The binder covers a patch of a DUF2017 family protein from Saccharothrix, made up of valine-rich strands and the loops beside them, with acidic side chains around the edges. The binder is a 79-residue helical miniprotein that meets this surface mainly with its first and third helices.

Target sequence: MPAEDRAPRAAGAPLAAQGPGARRWEARVICWDRVGDELVVGVFEQDEIALLREYATLFKRLVRQRLDSHEPVELLGVRVGLALPASVVEDERLLALLRHHLGADADDHELVRREPECLRAVVDRLDVVLATLPPEGSGVVVLDDVAQARAWLDAGRDVITVMSAAAGAGGPDTVERTAVTIAWLAELLDRLHDHATREADSSAIPW

Starting binder sequence: MKRRSEAIRERIQEKAAEFRAAIRNGEIGRDNIDEAFEERVRPAAEDFEGDDLSPETKIIMLRLLKFVLRVLLFRYRRR

This is the structural model for those sequences.
Amino acid sequence: MPAEDRAPRAAGAPLAAQGPGARRWEARVICWDRVGDELVVGVFEQDEIALLREYATLFKRLVRQRLDSHEPVELLGVRVGLALPASVVEDERLLALLRHHLGADADDHELVRREPECLRAVVDRLDVVLATLPPEGSGVVVLDDVAQARAWLDAGRDVITVMSAAAGAGGPDTVERTAVTIAWLAELLDRLHDHATREADSSAIPW
Amino acid sequence: MKRRSEAIRERIQEKAAEFRAAIRNGEIGRDNIDEAFEERVRPAAEDFEGDDLSPETKIIMLRLLKFVLRVLLFRYRRR
């Protein structure tokens, strides 16, 4: 039997069935705000920051492990050649990620050829997220240009894609917990998108 | 020398930590939020010590610190 069905389960997994209207996000309208043309600010609880840092770190490691397996060949002490994978990635999570960026219809040649640049871009965006997460104690994210906001949006969608693929491999409890986390991330990203693409509005906060 | 946005980020993050502590300690609550604005938010925006700050920068700081305080109070749950 696959071991994933025997993984310890969290007692009282209480939020598994809650849909998009879960009240724990009552403050999400005020989670992000835009001030002037320059700044988007998000206010988070400490456990939310810790969760974001954990996922960004874990997914960066997943992607880096695949990229590192593409090590260039050395000739006469000089690195030569392209760091390309020998074949299409077998990890379904990474395959889903590649198809997210390259299209569902991408053939094997495209998946192999485009993998290094695609995965490097994913790592770069996760690095922006990690670099913009606040120090312990504040809980405030400040994004100071469109590129940082776009990196958050793209990295978050990458995380959702990988989580969705990973959930397909687990049992029902894993699917349930993953759905709650995905819903949380999707709401966070939808609100960020609204504020990052809108003209500055000094009245964005109901006060 | 820091960019304006980096200086703003650092000040906001510093004050957010201070606001969280004050809320947790009961010094700031929903019943005295106007007083907290005048005693904590306004000085934090006005005392921001970057190079010759424009009036626009002080308004941005004031707006952001008000937003941060309101969100922190709204989301606060006693432990």

Every structure and binding effect described here is a computational prediction, not a measurement. Each round substitutes residues in the binder and compares the result with the parent sequence, the best design up to that point.

## Round 1: positions 16 and 20

What happens with alanine 16 to methionine and arginine 20 to tyrosine, both in the first helix?

Prediction: The pair is computed to be strongly unfavorable. In the parent, Ala16 rests against the target's Ser138 and Val140, while Arg20 grazes its Gln46, Gly137 and Ser138. The variant cannot be placed reliably on the target, so its contacts are unknown. Crowding at the alanine's position is one possible cause. The starting design remains the parent.

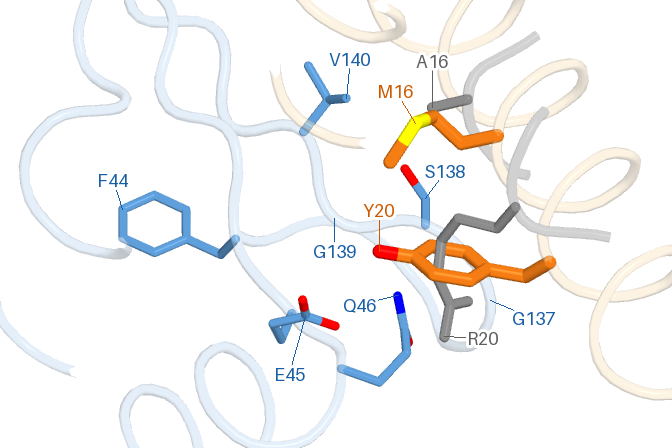
Alanine 16 to methionine and arginine 20 to tyrosine near the target's Gly137, Ser138 and Val140, with old side chains gray, new ones orange and target residues blue. Dashes in these pictures mark polar contacts in a single prediction; the text goes by what most predictions agree on, which may be fewer bonds.

## Round 2: positions 5 and 9

How do serine 5 to aspartate and arginine 9 to glutamine fare, earlier in that helix?

Prediction: Computed affinity is lower. Ser5 hydrogen bonds to the target's Asp144, and Arg9 forms a salt bridge with it. Asp5 instead sets a negative charge beside Asp144, while Gln9 keeps contact with the target's Val142 but loses the bridge. Either could be costly near an acidic residue, and neither is kept.

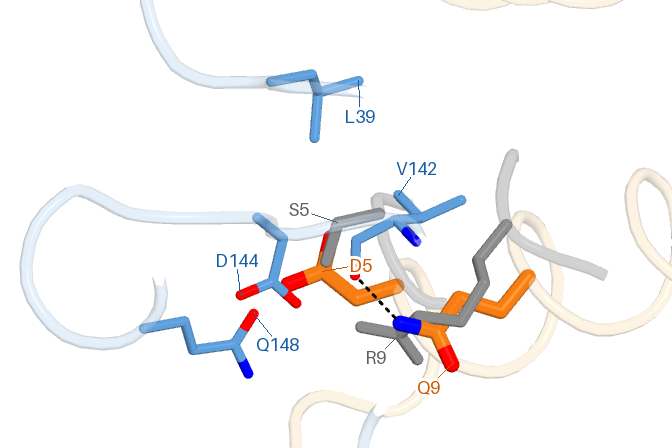
Serine 5 to aspartate and arginine 9 to glutamine beside the target's Val142 and Asp144.

## Round 3: position 63

What does arginine 63 to tryptophan do in the third helix?

Prediction: The substitution is computed to be unfavorable and is dropped. Arg63 only brushes the target's Val35 and residues near its C-terminus. Trp63 lies more fully against the target's Val35 and Ser202, so the contacts offer no clear reason for the decline.

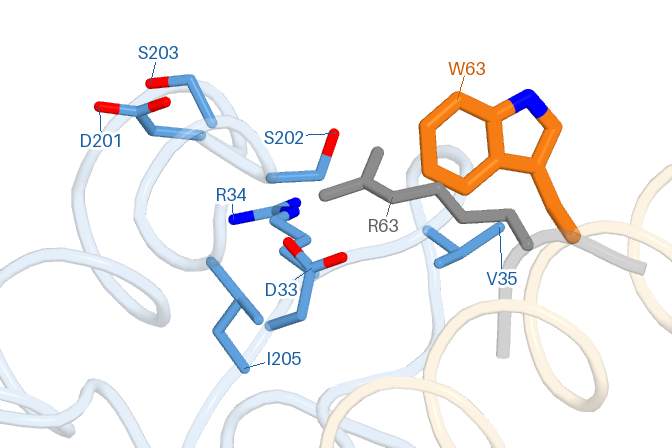
Arginine 63 to tryptophan near the target's Val35 and Ser202.

## Round 4: positions 20 and 60

What follows from arginine 20 to glutamine with isoleucine 60 to threonine in the third helix?

Prediction: Affinity is predicted to fall, and the parent stays. Both original residues make only glancing contact. Gln20 adds a hydrogen bond to the backbone of the target's Ser138, and Thr60 settles against its Val35. Meanwhile, a salt bridge to the target's Glu45 passes from the binder's Arg75 to Arg79. None of this clearly explains the result.

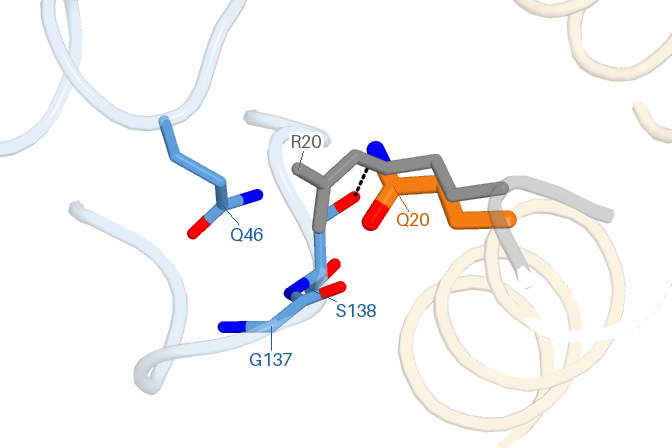
Arginine 20 to glutamine beside the target's Gln46, Gly137 and Ser138.

## Round 5: positions 4 and 64

What about arginine 4 to glutamate in the first helix and leucine 64 to tryptophan in the third?

Prediction: Together they are computed to be unfavorable, so both are discarded. Glu4 loses the arginine's salt bridge to the target's Glu38. Leu64 sits on the target's Val35 and Val41, and Trp64 spreads further, to its Leu39, Val40 and Val142. The lost charge pair or the ring's bulk could be responsible.

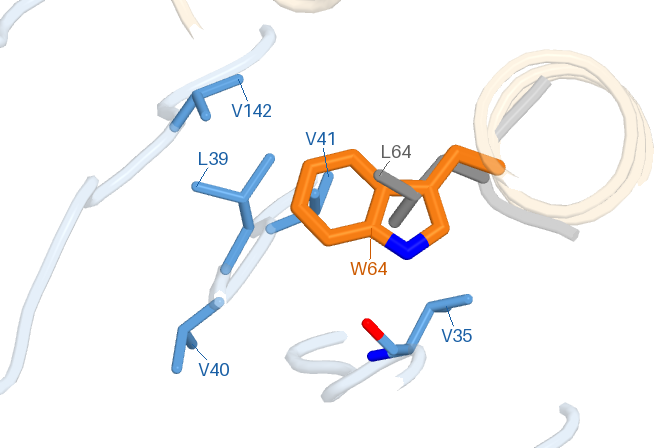
Leucine 64 to tryptophan among the target's Val35, Leu39, Val41 and Val142.

## Round 6: positions 5 and 20

How does the design respond to serine 5 to lysine and arginine 20 to asparagine?

Prediction: Computed affinity is higher, and both enter the parent sequence. Where Ser5 engaged only the target's Asp144, Lys5 hydrogen bonds to that residue's backbone, lies along the target's Leu39 and forms a salt bridge with its Glu38. Asn20 replaces the arginine's light touch with hydrogen bonds to the backbone of the target's Gly137 and Ser138. A positive charge plausibly suits the acidic edge, and a short amide the loop, though their contributions cannot be separated.

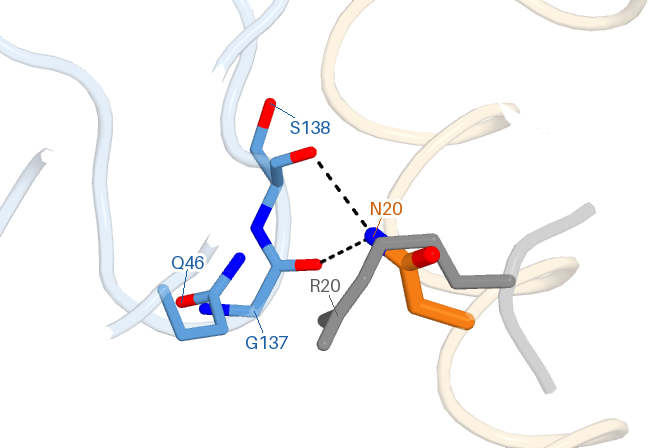
Arginine 20 to asparagine beside the target's Gly137 and Ser138.

## Round 7: positions 8 and 9

What comes of isoleucine 8 to methionine and arginine 9 to valine in the first helix?

Prediction: The combination is computed to be unfavorable and is set aside. Ile8 rests on the target's Leu39, which Met8 hardly reaches. Val9 still meets the target's Val142 but cannot form the salt bridge to its Asp144. That loss echoes round 2, suggesting the charge matters, although both rounds include another substitution.

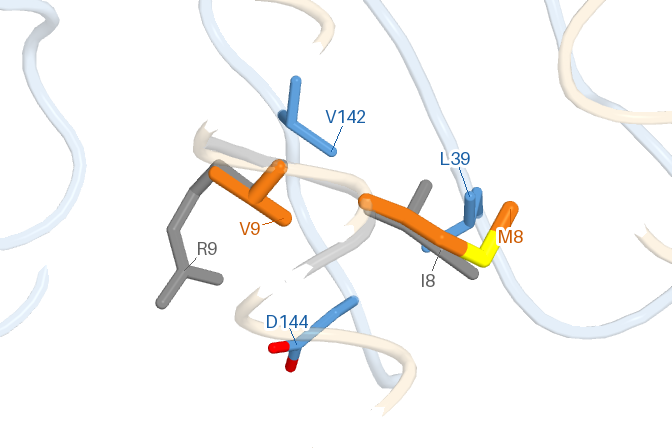
Isoleucine 8 to methionine and arginine 9 to valine near the target's Leu39, Val142 and Asp144.

## Round 8: position 13

What is the effect of glutamine 13 to leucine, midway along the first helix?

Prediction: Computed affinity is much lower, so glutamine stays. Gln13 lies against the target's Pro134, Ser138 and Val140 and hydrogen bonds to the Val140 backbone. Leu13 retains only nonpolar contact with Val140. This position seems to need a side chain that can both reach the loop and hydrogen bond.

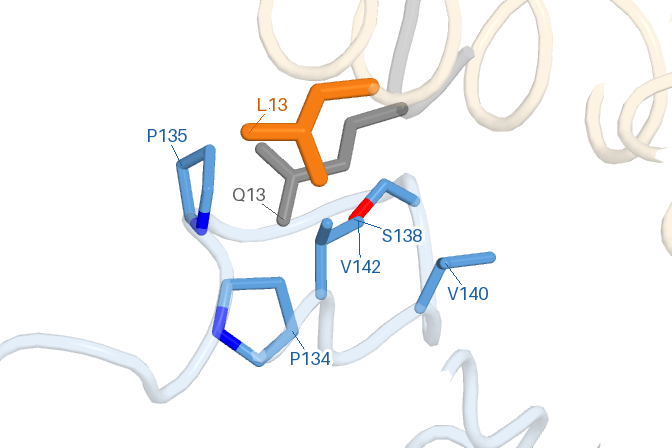
Glutamine 13 to leucine beside the target's Pro134, Ser138 and Val140.

## Round 9: position 64

How does leucine 64 to isoleucine compare?

Prediction: This substitution is computed to be favorable and joins the parent sequence. Both side chains contact the target's Val35 and Val41. Isoleucine branches closer to the backbone and may fit those valines better, but the contacts alone do not account for the gain.

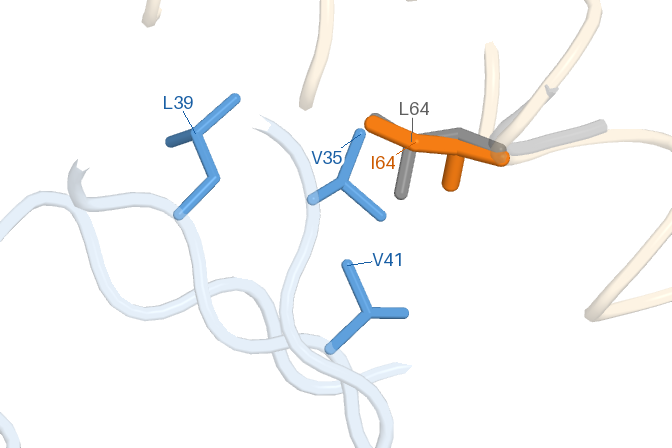
Leucine 64 to isoleucine against the target's Val35 and Val41.

## Round 10: positions 47 and 74

What happens with aspartate 47 to glutamate in the second helix and phenylalanine 74 to methionine in the third?

Prediction: The variant has lower predicted affinity and goes no further. Neither acid at position 47 holds a lasting contact with the target. Phe74 skims the target's Val29 in this parent, and Met74 skims its Cys31 instead. Such faint contacts leave the cause unclear.

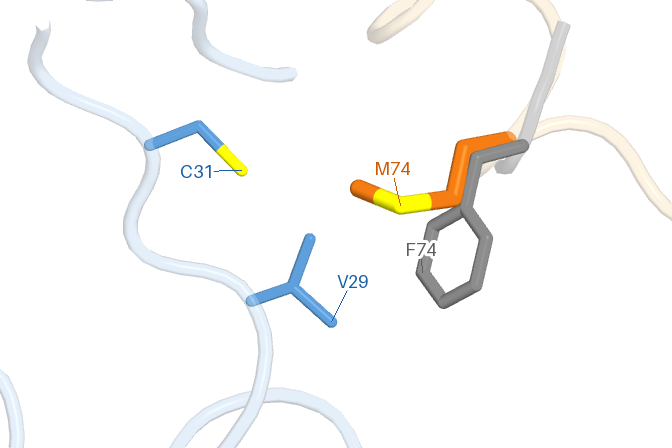
Phenylalanine 74 to methionine near the target's Val29 and Cys31.

## Round 11: position 75

What does arginine 75 to phenylalanine do, late in the third helix?

Prediction: The swap is computed to be unfavorable, so arginine is retained. Arg75 lies along the target's Phe44 and Glu45 and hydrogen bonds to the backbone of its Val29 and Val43. Phe75 covers similar ground, but its ring cannot donate hydrogen bonds, which probably explains the cost.

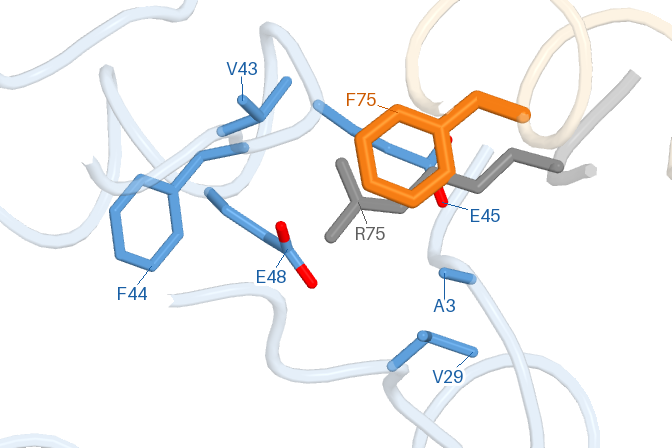
Arginine 75 to phenylalanine among the target's Val29, Val43, Phe44 and Glu45.

## Round 12: positions 63 and 67

How do arginine 63 to aspartate and phenylalanine 67 to tryptophan fare in the third helix?

Prediction: Affinity is predicted to drop sharply, and neither is kept. In this parent, Arg63 touches the target's Val35 and forms a salt bridge with its Asp33, whereas Asp63 makes no stable contact. Trp67 meets the same target residues as Phe67: Cys31, Trp32, Asp33, Val41 and Val43. The larger ring may fit poorly, but its effect cannot be separated from the charge reversal.

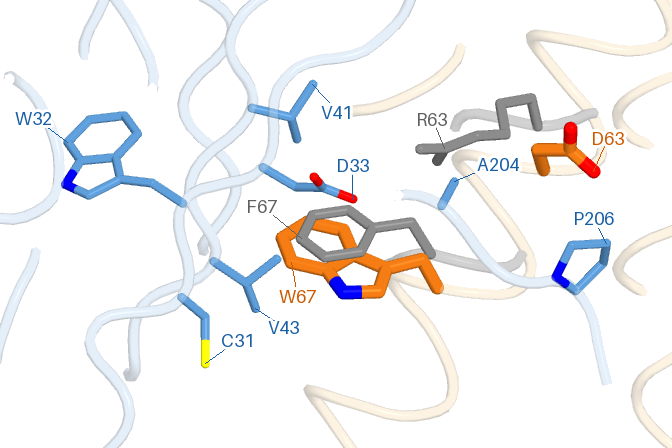
Arginine 63 to aspartate and phenylalanine 67 to tryptophan near the target's Trp32, Asp33, Val41 and Val43.

## Round 13: positions 17 and 74

What about alanine 17 to leucine in the first helix with phenylalanine 74 to valine?

Prediction: The pair is computed to be highly unfavorable, leaving the parent unchanged. Ala17 touches the target's Ser138, and Leu17 extends to its Gly137 as well. Val74 loses the phenylalanine's slight contact with the target's Val29. Leucine might crowd the loop, or valine, a poor helix former, might unsettle the third helix.

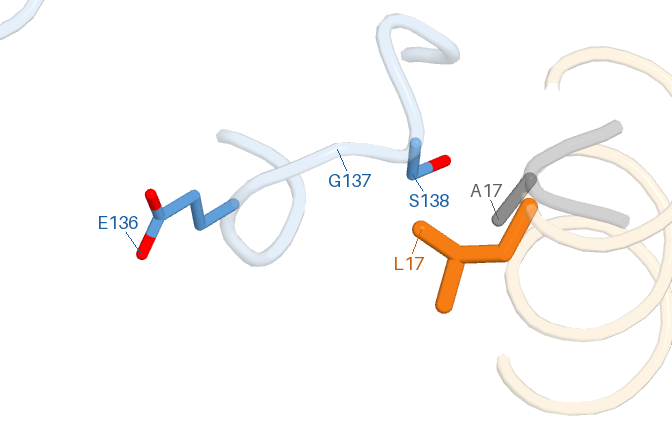
Alanine 17 to leucine beside the target's Gly137 and Ser138.

## Round 14: positions 13 and 63

What follows from glutamine 13 to threonine and arginine 63 to isoleucine?

Prediction: Computed affinity is far lower, and both are dropped. Thr13 touches only the target's Pro135, giving up the glutamine's loop contacts and its hydrogen bond to the target's Val140. Ile63 keeps contact with the target's Val35 but loses the bridge to its Asp33. Threonine may be too short, consistent with round 8, though it is not tested alone.

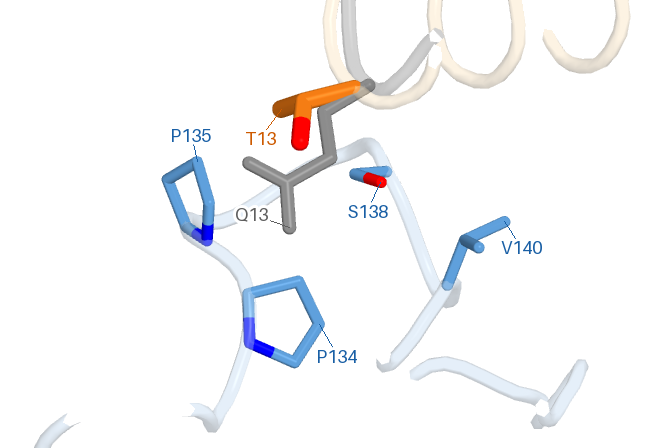
Glutamine 13 to threonine near the target's Pro134, Pro135, Ser138 and Val140.

## Round 15: positions 67 and 74

How does the design respond to phenylalanine 67 to methionine and phenylalanine 74 to histidine?

Prediction: The effect is computed to be strongly unfavorable, so both phenylalanines stay. Met67 still meets the target's Asp33 and Val41 but misses its Cys31, Trp32 and Val43. His74 grazes the target's Val29 much as Phe74 does. Reduced coverage of the strands at position 67 is the likelier cause.

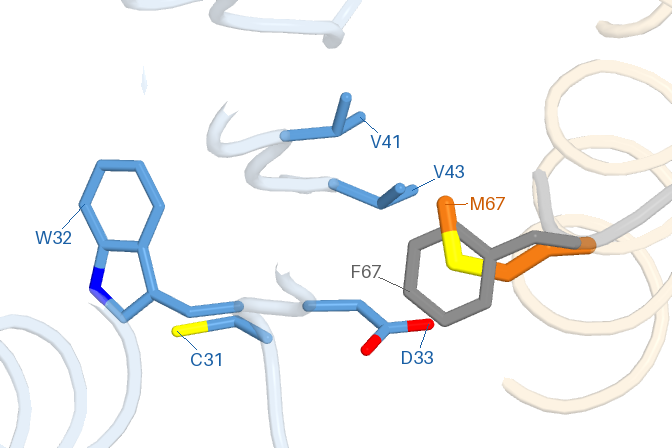
Phenylalanine 67 to methionine over the target's Cys31, Trp32, Asp33, Val41 and Val43.

## Round 16: positions 13 and 63

What comes of glutamine 13 to histidine and arginine 63 to glutamate?

Prediction: Computed affinity is higher, and this becomes the parent sequence. His13 keeps the glutamine's contacts with the target's Pro134 and Ser138, adds its Pro135, and hydrogen bonds to Ser138 in place of the Val140 backbone. Glu63 loses the bridge to the target's Asp33 and only brushes its Val35, so that bridge appears dispensable. A polar ring against the prolines could explain the gain, but neither substitution is isolated.

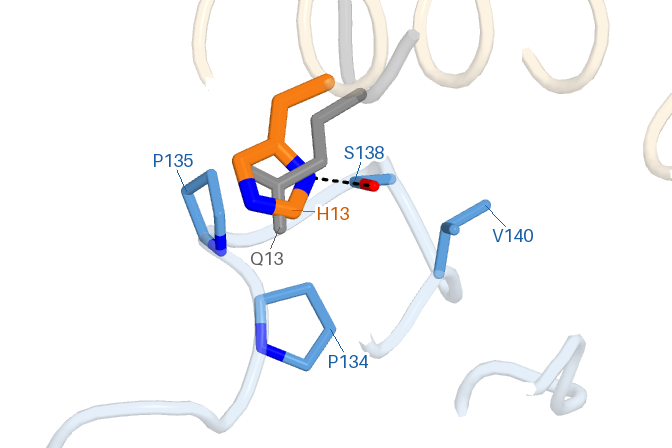
Glutamine 13 to histidine beside the target's Pro134, Pro135 and Ser138.

## Round 17: positions 13 and 78

What happens with histidine 13 to glutamine and arginine 78 to alanine, near the binder's C-terminus?

Prediction: The variant's predicted affinity is much lower, and neither is adopted. Gln13 regains the hydrogen bond to the target's Val140 backbone but loses the histidine's contact with its Pro135. Ala78 cannot make the arginine's hydrogen bond to the backbone of the target's Ala27, and the binder's Arg75 also lets go of the target's Val29. Either site could contribute.

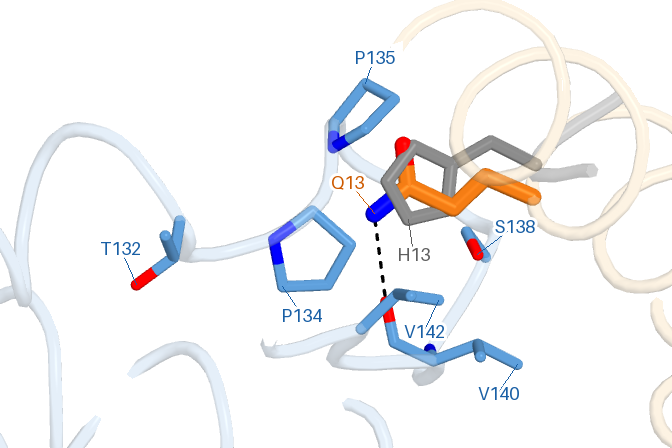
Histidine 13 to glutamine near the target's Pro134, Pro135, Ser138 and Val140.

## What the target wants from a binder

The best design comes from round 16. It carries Lys5, His13, Asn20, Glu63 and Ile64, has a confidently modelled interface, and has much higher predicted affinity than the start.

Final binder sequence: MKRRKEAIRERIHEKAAEFNAAIRNGEIGRDNIDEAFEERVRPAAEDFEGDDLSPETKIIMLEILKFVLRVLLFRYRRR

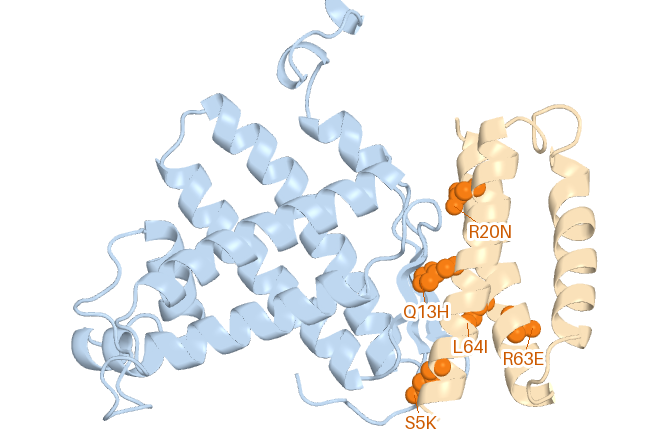
The whole final complex, with the target pale blue, the binder pale orange and side chains that differ from the start as orange spheres.

Along the binder's first helix, the predictions favor positive charge at positions 5 and 9, facing the target's Glu38 and Asp144. At the target's loop from Pro134 to Ser138, they favor hydrogen-bonding side chains, His13 and Asn20, with small alanines at binder positions 16 and 17. Much of this evidence comes from paired substitutions.

Along the third helix, they favor nonpolar residues over the target's strands: Ile64 on its Val35 and Val41, and Phe67 spanning Cys31 to Asp33, Val41 and Val43. The binder's Ile12, Val68 and Val71 complete this surface but are untested, and every variant replacing Phe74 is predicted to bind less well. At the helix end, the predictions favor Arg75, and more tentatively Arg78, for hydrogen bonds to the target's backbone.

They argue against an acid beside the target's Asp144, leucine or threonine at binder position 13, and phenylalanine at position 75. Added bulk also calls for caution: tryptophan at binder position 63 or 64 touches more of the target, yet both variants have lower predicted affinity.